How can a small protein grip a surface where acidic side chains sit among aromatic and aliphatic ones? Burying a carboxylate costs it its water, while burying a hydrocarbon is usually favorable. That is the problem posed by the strands and adjoining helix of this target, a beta-lactamase-inhibitor-like PepSY-like domain-containing protein from Fusobacterium.

Target: MKKLLIISLFIISALSFADNNPYDYVEDKLQLKYVELTDGKNKLDIDDIDVGSFNNKIYVNMEVEAFSGDGGWSKFDKASYDKIATQIADDIRKMTNTSDKIEITLVLEREIGKDMLLHEGEY

Starting minibinder, 72 residues: QKELEKKYEYKPKSFIQLKDKKTGKRGLPIYAPYTNNIKEGYEAHEKLVNEAKKNPKYDVAYFLRIKKKPKQ

Backbone model:
Amino acid sequence: MKKLLIISLFIISALSFADNNPYDYVEDKLQLKYVELTDGKNKLDIDDIDVGSFNNKIYVNMEVEAFSGDGGWSKFDKASYDKIATQIADDIRKMTNTSDKIEITLVLEREIGKDMLLHEGEY
Amino acid sequence: QKELEKKYEYKPKSFIQLKDKKTGKRGLPIYAPYTNNIKEGYEAHEKLVNEAKKNPKYDVAYFLRIKKKPKQ
């Protein structure tokens, strides 16, 4: 393969990733604001909030941590979660100047056990 | 110190979630291979997304973060 072809492929790939990652600012702001989920009695520590896209829709994946089990999710008040998820969606809509509903997944990362999809919803 | 450690560590975090076209449900994240090389991170992301798009059953939501993180 000629050097020029390899350089061209690298430049195109770099530009494509820059175009496909418009949410760094949004992620930074969300991670500063949202450090835990709480319903007043239970809490889950938020490790990461990732913002992605497909077909002009915004997708969010929120990762929480626990040592094992479900992290207490079965006891977590789901109405309280929906309020927090709605607040996150509202913040994103404001930062991106959109009015669309936003799909948010909640994933548990565990030291013992596989990752779990705790919840998915549109907010 | 013989070699100054960077204040920050670049960590490409790349994953997809498959969304079933009929049901609209998403699966767990499927991660690209971990790497400390940013170019390899972009390449791994591209391969993961392109391979996943070959299955017409699913739409592909894709996530990429390549950020400096302060060392803990």

Every complex here is modelled, and every binding outcome is a prediction rather than a measurement. Each variant makes one change to the parent, the best binder so far.

Problem: Binder Phe15, on strand 2, rests against target Asp50 and Asn61. Is binding gained or reduced with histidine in place of Phe15?

Solution: Reduced, by prediction. No reliable pose emerges, so new contacts are unknown. The smaller, more polar ring may cover this patch less well.

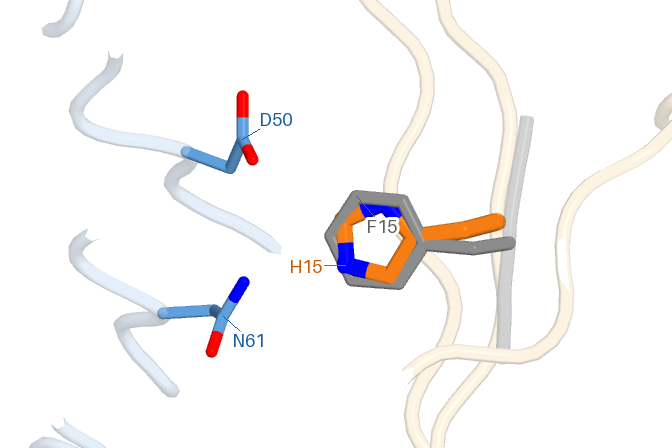
Histidine (orange) in place of Phe15 (gray), with target Asp50 and Asn61 (blue). These views use one predicted model apiece and draw its polar contacts as dashes; the description keeps to bonds found in a majority of the models.

Problem: Binder Ala61, on strand 3, touches target Tyr59. Is the variant with aspartate in place of Ala61 worth pursuing?

Solution: No, it is predicted to bind far worse, and its placement is uncertain. A carboxylate is probably costly to bury beside an aromatic ring.

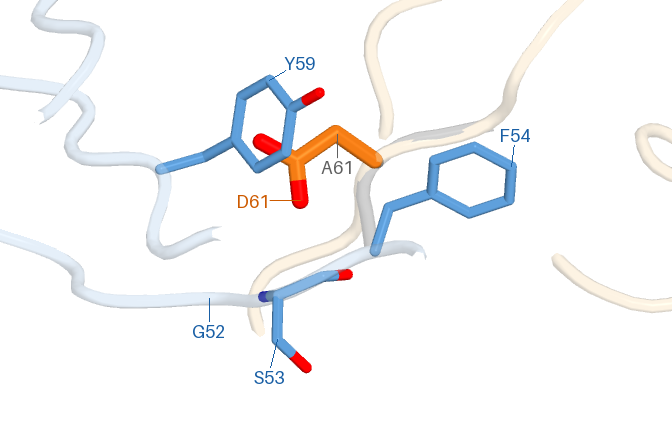
Aspartate in place of Ala61, laid onto the parent's pose, with target Gly52, Ser53, Phe54 and Tyr59.

Problem: Binder Phe63, on strand 3, lies across target Asp50, Val51, Gly52, Tyr59, Val60 and Asn61. Where does tryptophan in place of Phe63 stand relative to the parent?

Solution: Far behind in predicted binding, with no dependable pose. The hollow over target Gly52 may be too small for an indole.

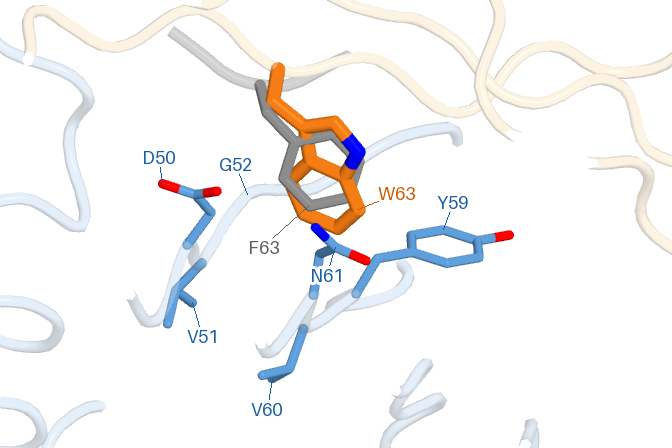
Tryptophan in place of Phe63, with target Asp50, Gly52, Tyr59 and Asn61.

Problem: Does asparagine in place of Phe63, over that same patch around target Gly52, leave binding intact?

Solution: No, it greatly impairs predicted binding, and the complex is unresolved. A small amide presumably cannot replace the ring's broad nonpolar surface.

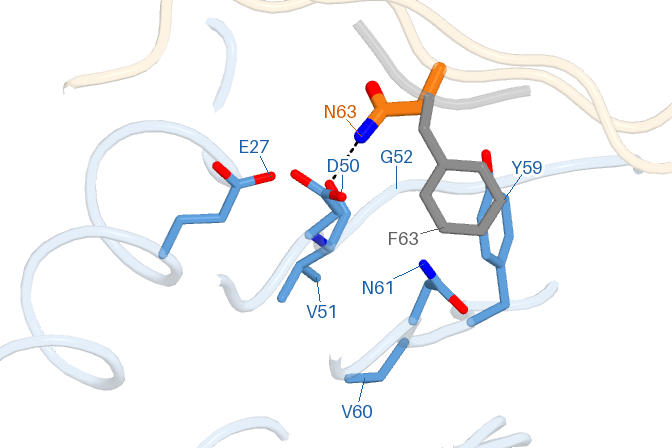
Asparagine in place of Phe63, with target Asp50, Gly52, Tyr59 and Asn61.

Problem: Binder Arg26, in a loop, leans on target Tyr59. Is binding gained or reduced with valine in place of Arg26?

Solution: Reduced, in the model. Valine meets target Glu103, Thr105 and Glu120 instead, and its backbone hydrogen-bonds to Glu120. Arginine's reach and positive charge may suit these acidic surroundings better.

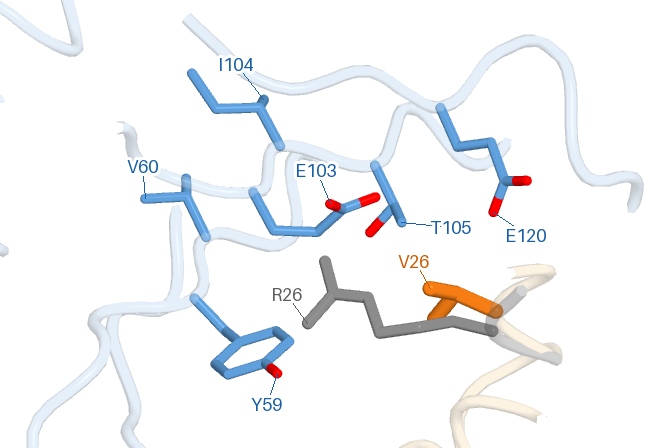
Valine in place of Arg26, with target Tyr59, Glu103, Thr105 and Glu120.

Problem: Binder Asp59, on strand 3, sits against target Phe54. Is methionine in place of Asp59 worth pursuing?

Solution: No, computed binding is far worse, and no trustworthy pose is found. Methionine usually suits an aromatic neighbor, so the contacts leave this unexplained.

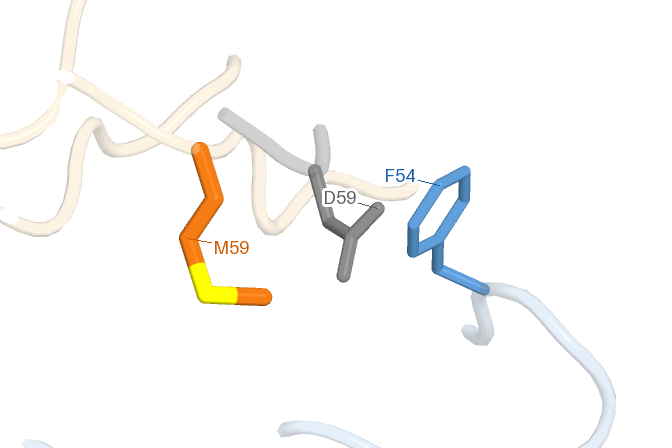
Methionine in place of Asp59, with target Phe54.

Problem: Binder Tyr62, on strand 3, only grazes target Gly52 and Ser53. Where does glutamate in place of Tyr62 stand relative to the parent?

Solution: Ahead in predicted binding, so it becomes the parent. The pose shifts, and the backbones of binder Glu62 and target Ser53 form a hydrogen bond. Binder Gln17 settles against target Asn61, and binder Arg26 hydrogen-bonds to the backbone of target Glu103. The benefit may come from this reseating as a whole.

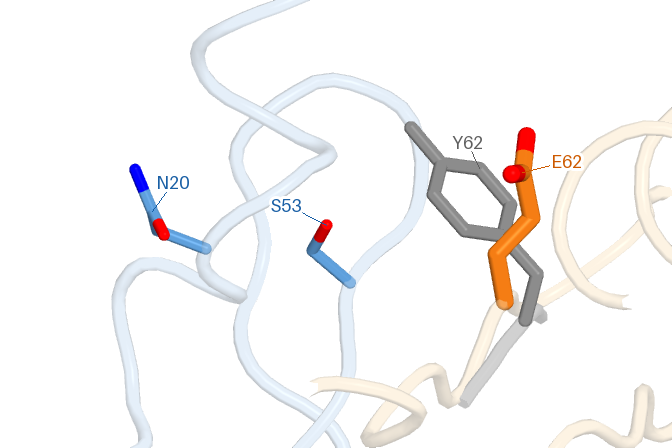
Glutamate in place of Tyr62, with target Asn20 and Ser53.

Problem: Binder Arg26 now lies along target Tyr59, Glu103 and Thr105, hydrogen-bonding to the target backbone at Val60 and Glu103. Does phenylalanine in place of Arg26 leave binding intact?

Solution: No, predicted binding falls sharply. The ring keeps the packing but cannot donate those hydrogen bonds, which likely matters. Elsewhere, binder Lys67 gains a salt bridge to target Asp28, while binder Gln17 and Arg65 lose their bonds to target Asn61 and Asp24, respectively.

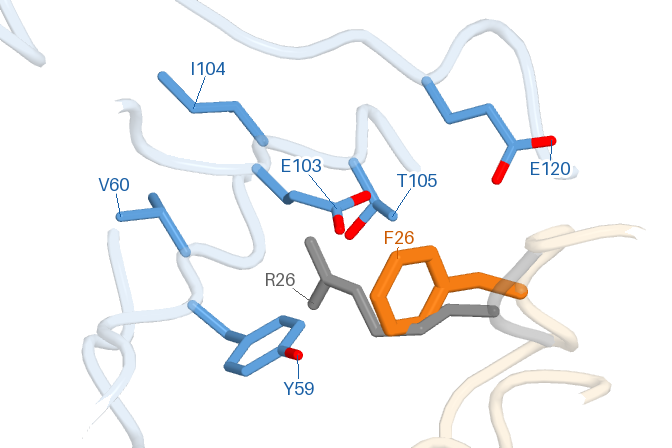
Phenylalanine in place of Arg26, with target Tyr59, Val60, Glu103 and Thr105.

Problem: Binder Ala61 still touches target Tyr59. Is binding gained or reduced with serine in place of Ala61?

Solution: Greatly reduced, by prediction. Serine only brushes target Ser53, Phe54 and Tyr59, and binder Arg65 loses its salt bridge to target Asp24. A hydroxyl seems poorly matched to this aromatic patch.

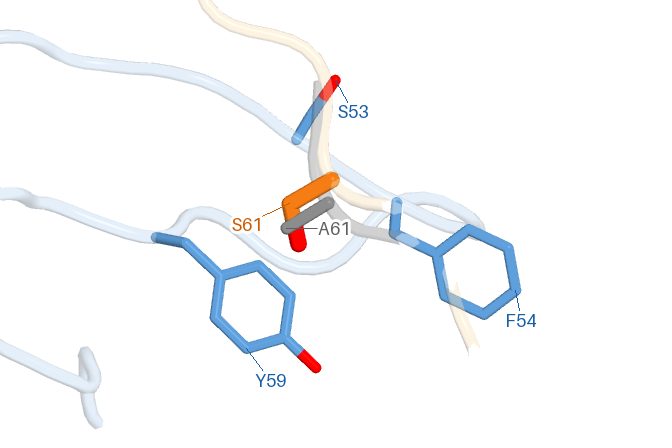
Serine in place of Ala61, with target Ser53, Phe54 and Tyr59.

Problem: Binder Leu28, in a loop, nestles among target Val107, Asp115, Met116 and Leu117. Is phenylalanine in place of Leu28 worth pursuing?

Solution: No, it is expected to bind far worse, and its position on the target is unclear. A rigid, flat ring may not fit where branched leucine does.

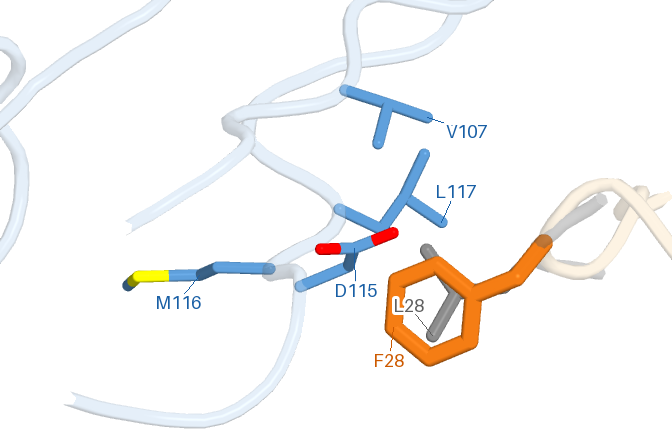
Phenylalanine in place of Leu28, with target Val107, Asp115, Met116 and Leu117.

Problem: Binder Glu62 shares a backbone hydrogen bond with target Ser53. Where does asparagine in place of Glu62 stand relative to the parent?

Solution: Behind in modelled binding. The backbone bond survives, and binder Tyr42 gains contact with target Ala18, so contacts do not explain the loss. Glutamate's charge or conformational preferences may help indirectly.

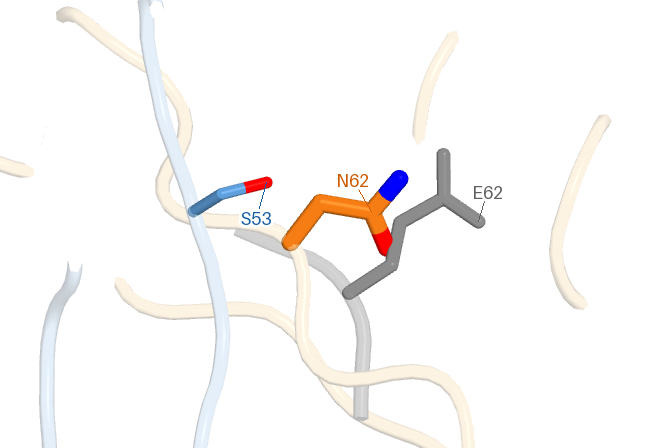
Asparagine in place of Glu62, with target Ser53.

Problem: Binder Phe15 still covers target Asp50 and Asn61. Does glutamine in place of Phe15 leave binding intact?

Solution: No, predicted binding suffers greatly, and no pose is convincing. Together with histidine, this suggests that the phenyl ring's surface matters even though its partners are polar.

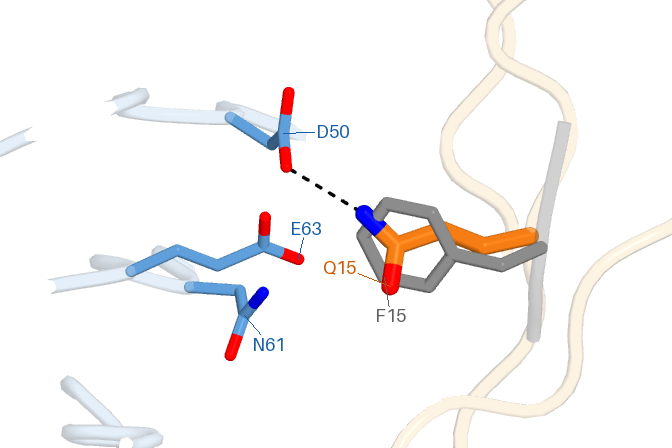
Glutamine in place of Phe15, with target Asp50, Asn61 and Glu63.

Problem: Binder Ala61 offers a methyl group to target Tyr59. Is binding gained or reduced with isoleucine in place of Ala61?

Solution: Gained, by prediction, and the new parent carries both Ile61 and Glu62. Isoleucine reaches target Phe54 as well as Tyr59, probably burying aromatic surface without the polarity of serine or aspartate. The salt bridge from binder Arg65 to target Asp24 disappears here too, so it appears dispensable.

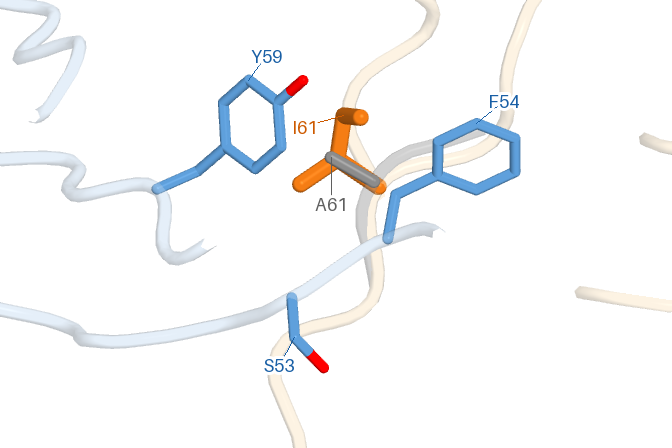
Isoleucine in place of Ala61, with target Ser53, Phe54 and Tyr59.

Problem: Binder Lys69, on strand 4, has no lasting contact with the target. Is glutamate in place of Lys69 worth pursuing?

Solution: Not for binding, which is predicted to be about the same, so the parent keeps lysine. Glutamate finds no steady partner either, which probably explains why reversing the charge matters so little.

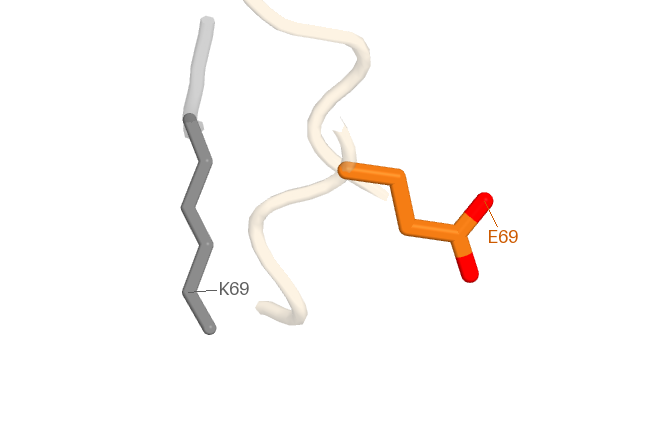
Glutamate in place of Lys69, with the parent laid onto the new pose and no target residue near enough to draw.

Problem: Binder Leu28 remains against target Val107, Asp115, Met116 and Leu117. Where does tyrosine in place of Leu28 stand relative to the parent?

Solution: Far behind in computed binding. Tyrosine makes no persistent contact, although binder Pro29 now meets target Val107 and binder Lys67 hydrogen-bonds to target Gln31. The phenol is probably too bulky for leucine's niche.

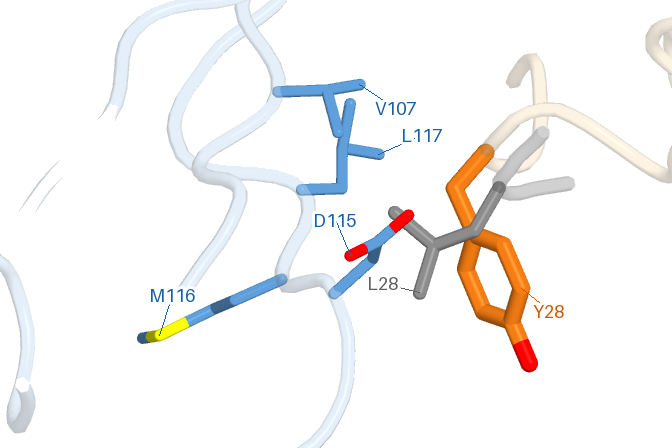
Tyrosine in place of Leu28, with target Val107, Asp115, Met116 and Leu117.

Problem: Binder Gln17, on strand 2, hydrogen-bonds to target Asn61 and Thr105. Does alanine in place of Gln17 leave binding intact?

Solution: No, it severely impairs predicted binding. Alanine reaches neither partner. Binder Arg26 rearranges, leaving target Tyr59 and forming a salt bridge with target Glu103 and a hydrogen bond with target Thr105, but this apparently cannot replace the bridging amide.

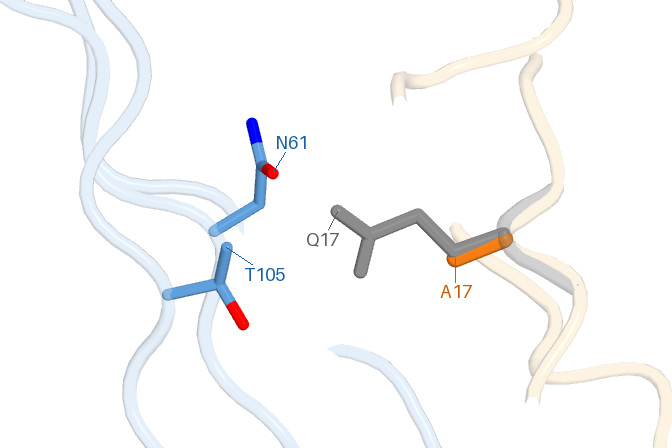
Alanine in place of Gln17, with target Asn61 and Thr105.

Problem: Binder Leu28 touches target Val107, Asp115, Met116 and Leu117. Now that the parent carries Ile61, is binding gained or reduced with phenylalanine in place of Leu28?

Solution: Reduced, in the model. The ring keeps the other partners but misses target Val107, again suggesting a shape mismatch. New salt bridges from binder Lys2 and Arg26 to target Glu65 and Glu103, respectively, do not appear to compensate.

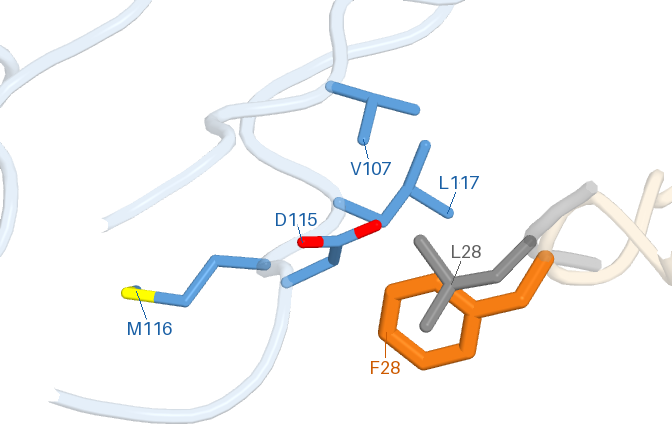
Phenylalanine in place of Leu28, with target Val107, Asp115, Met116 and Leu117.

Problem: Binder Phe63 spans two target strands, Asp50 to Gly52 and Tyr59 to Asn61. Is isoleucine in place of Phe63 worth pursuing?

Solution: No, it is predicted to bind far worse. Isoleucine reaches only target Asp50 and Val51, and binder Glu62 loses its backbone bond to target Ser53. Hydrophobicity without the ring's shape seems insufficient.

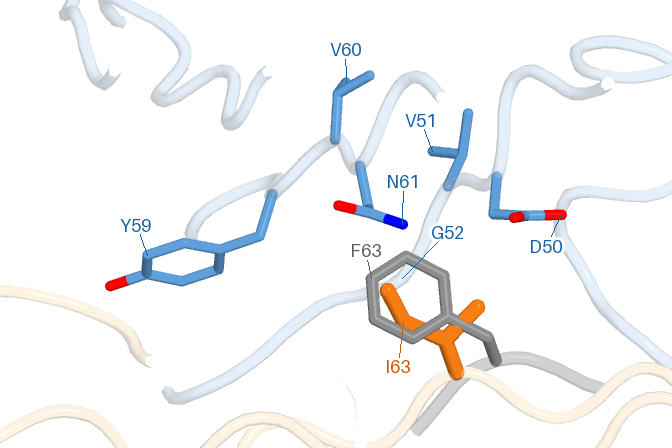
Isoleucine in place of Phe63, with target Asp50, Val51, Gly52 and Tyr59.

Problem: Binder Pro29, in a loop, skims target Asn61, Glu63 and Val107. Where does tryptophan in place of Pro29 stand relative to the parent?

Solution: Far behind in predicted binding. Tryptophan presses against target Val107, Asp115 and Leu117, while binder Leu28 loses the first two and binder Gln17 loses its packing against target Asn61. The indole seems to crowd out useful contacts, and removing proline may loosen the loop.

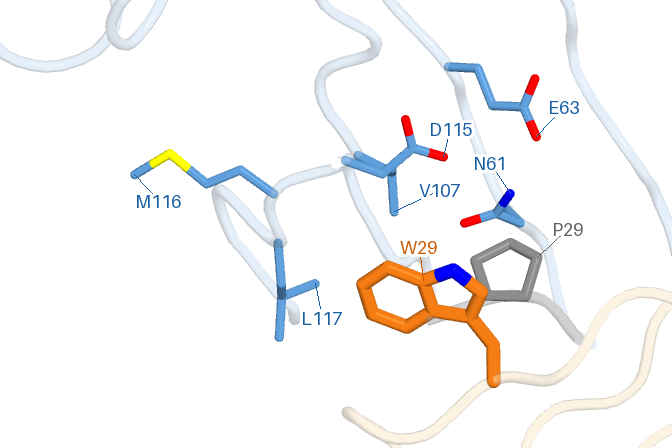
Tryptophan in place of Pro29, with target Asn61, Val107, Asp115 and Leu117.

The best design has isoleucine in place of Ala61 and glutamate in place of Tyr62. It is predicted to bind far better than the start, with a confidently modelled interface.

Final binder: QKELEKKYEYKPKSFIQLKDKKTGKRGLPIYAPYTNNIKEGYEAHEKLVNEAKKNPKYDVIEFLRIKKKPKQ

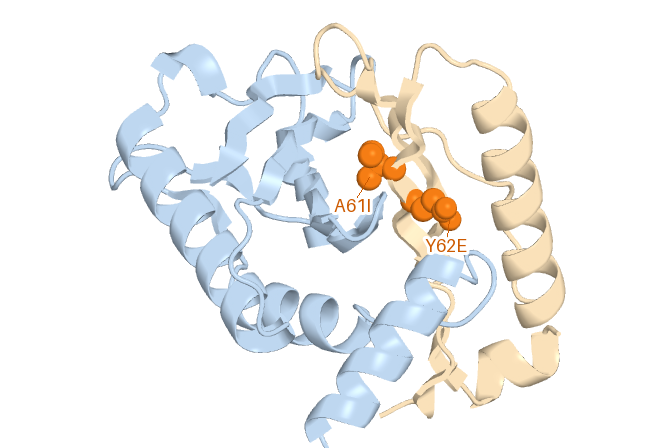
The final complex, with the target pale blue, the binder pale orange and the changed side chains as orange spheres.

The predictions favor a binder with closely fitted nonpolar side chains: Phe63 over target Gly52, Ile61 against target Phe54 and Tyr59, Phe15 across target Asp50 and Asn61, and Leu28 beside target Val107 and Leu117.

Around these, they favor specific hydrogen bonds, with binder Gln17 bridging target Asn61 and Thr105, and binder Arg26 reaching the target backbone. Binder Glu62, whose backbone pairs with target Ser53, and binder Asp59 are preferred for less obvious reasons. Binder Lys13, Lys19, Arg65 and Lys67 meet target carboxylates in the model, though no variant tests them.

The predictions disfavor polar side chains at binder positions 15 and 61, aromatic rings at 26, 28 and 29, and larger or smaller substitutes for binder Phe63. Added bulk helps only at binder position 61, where it reaches more aromatic surface while keeping the original partner.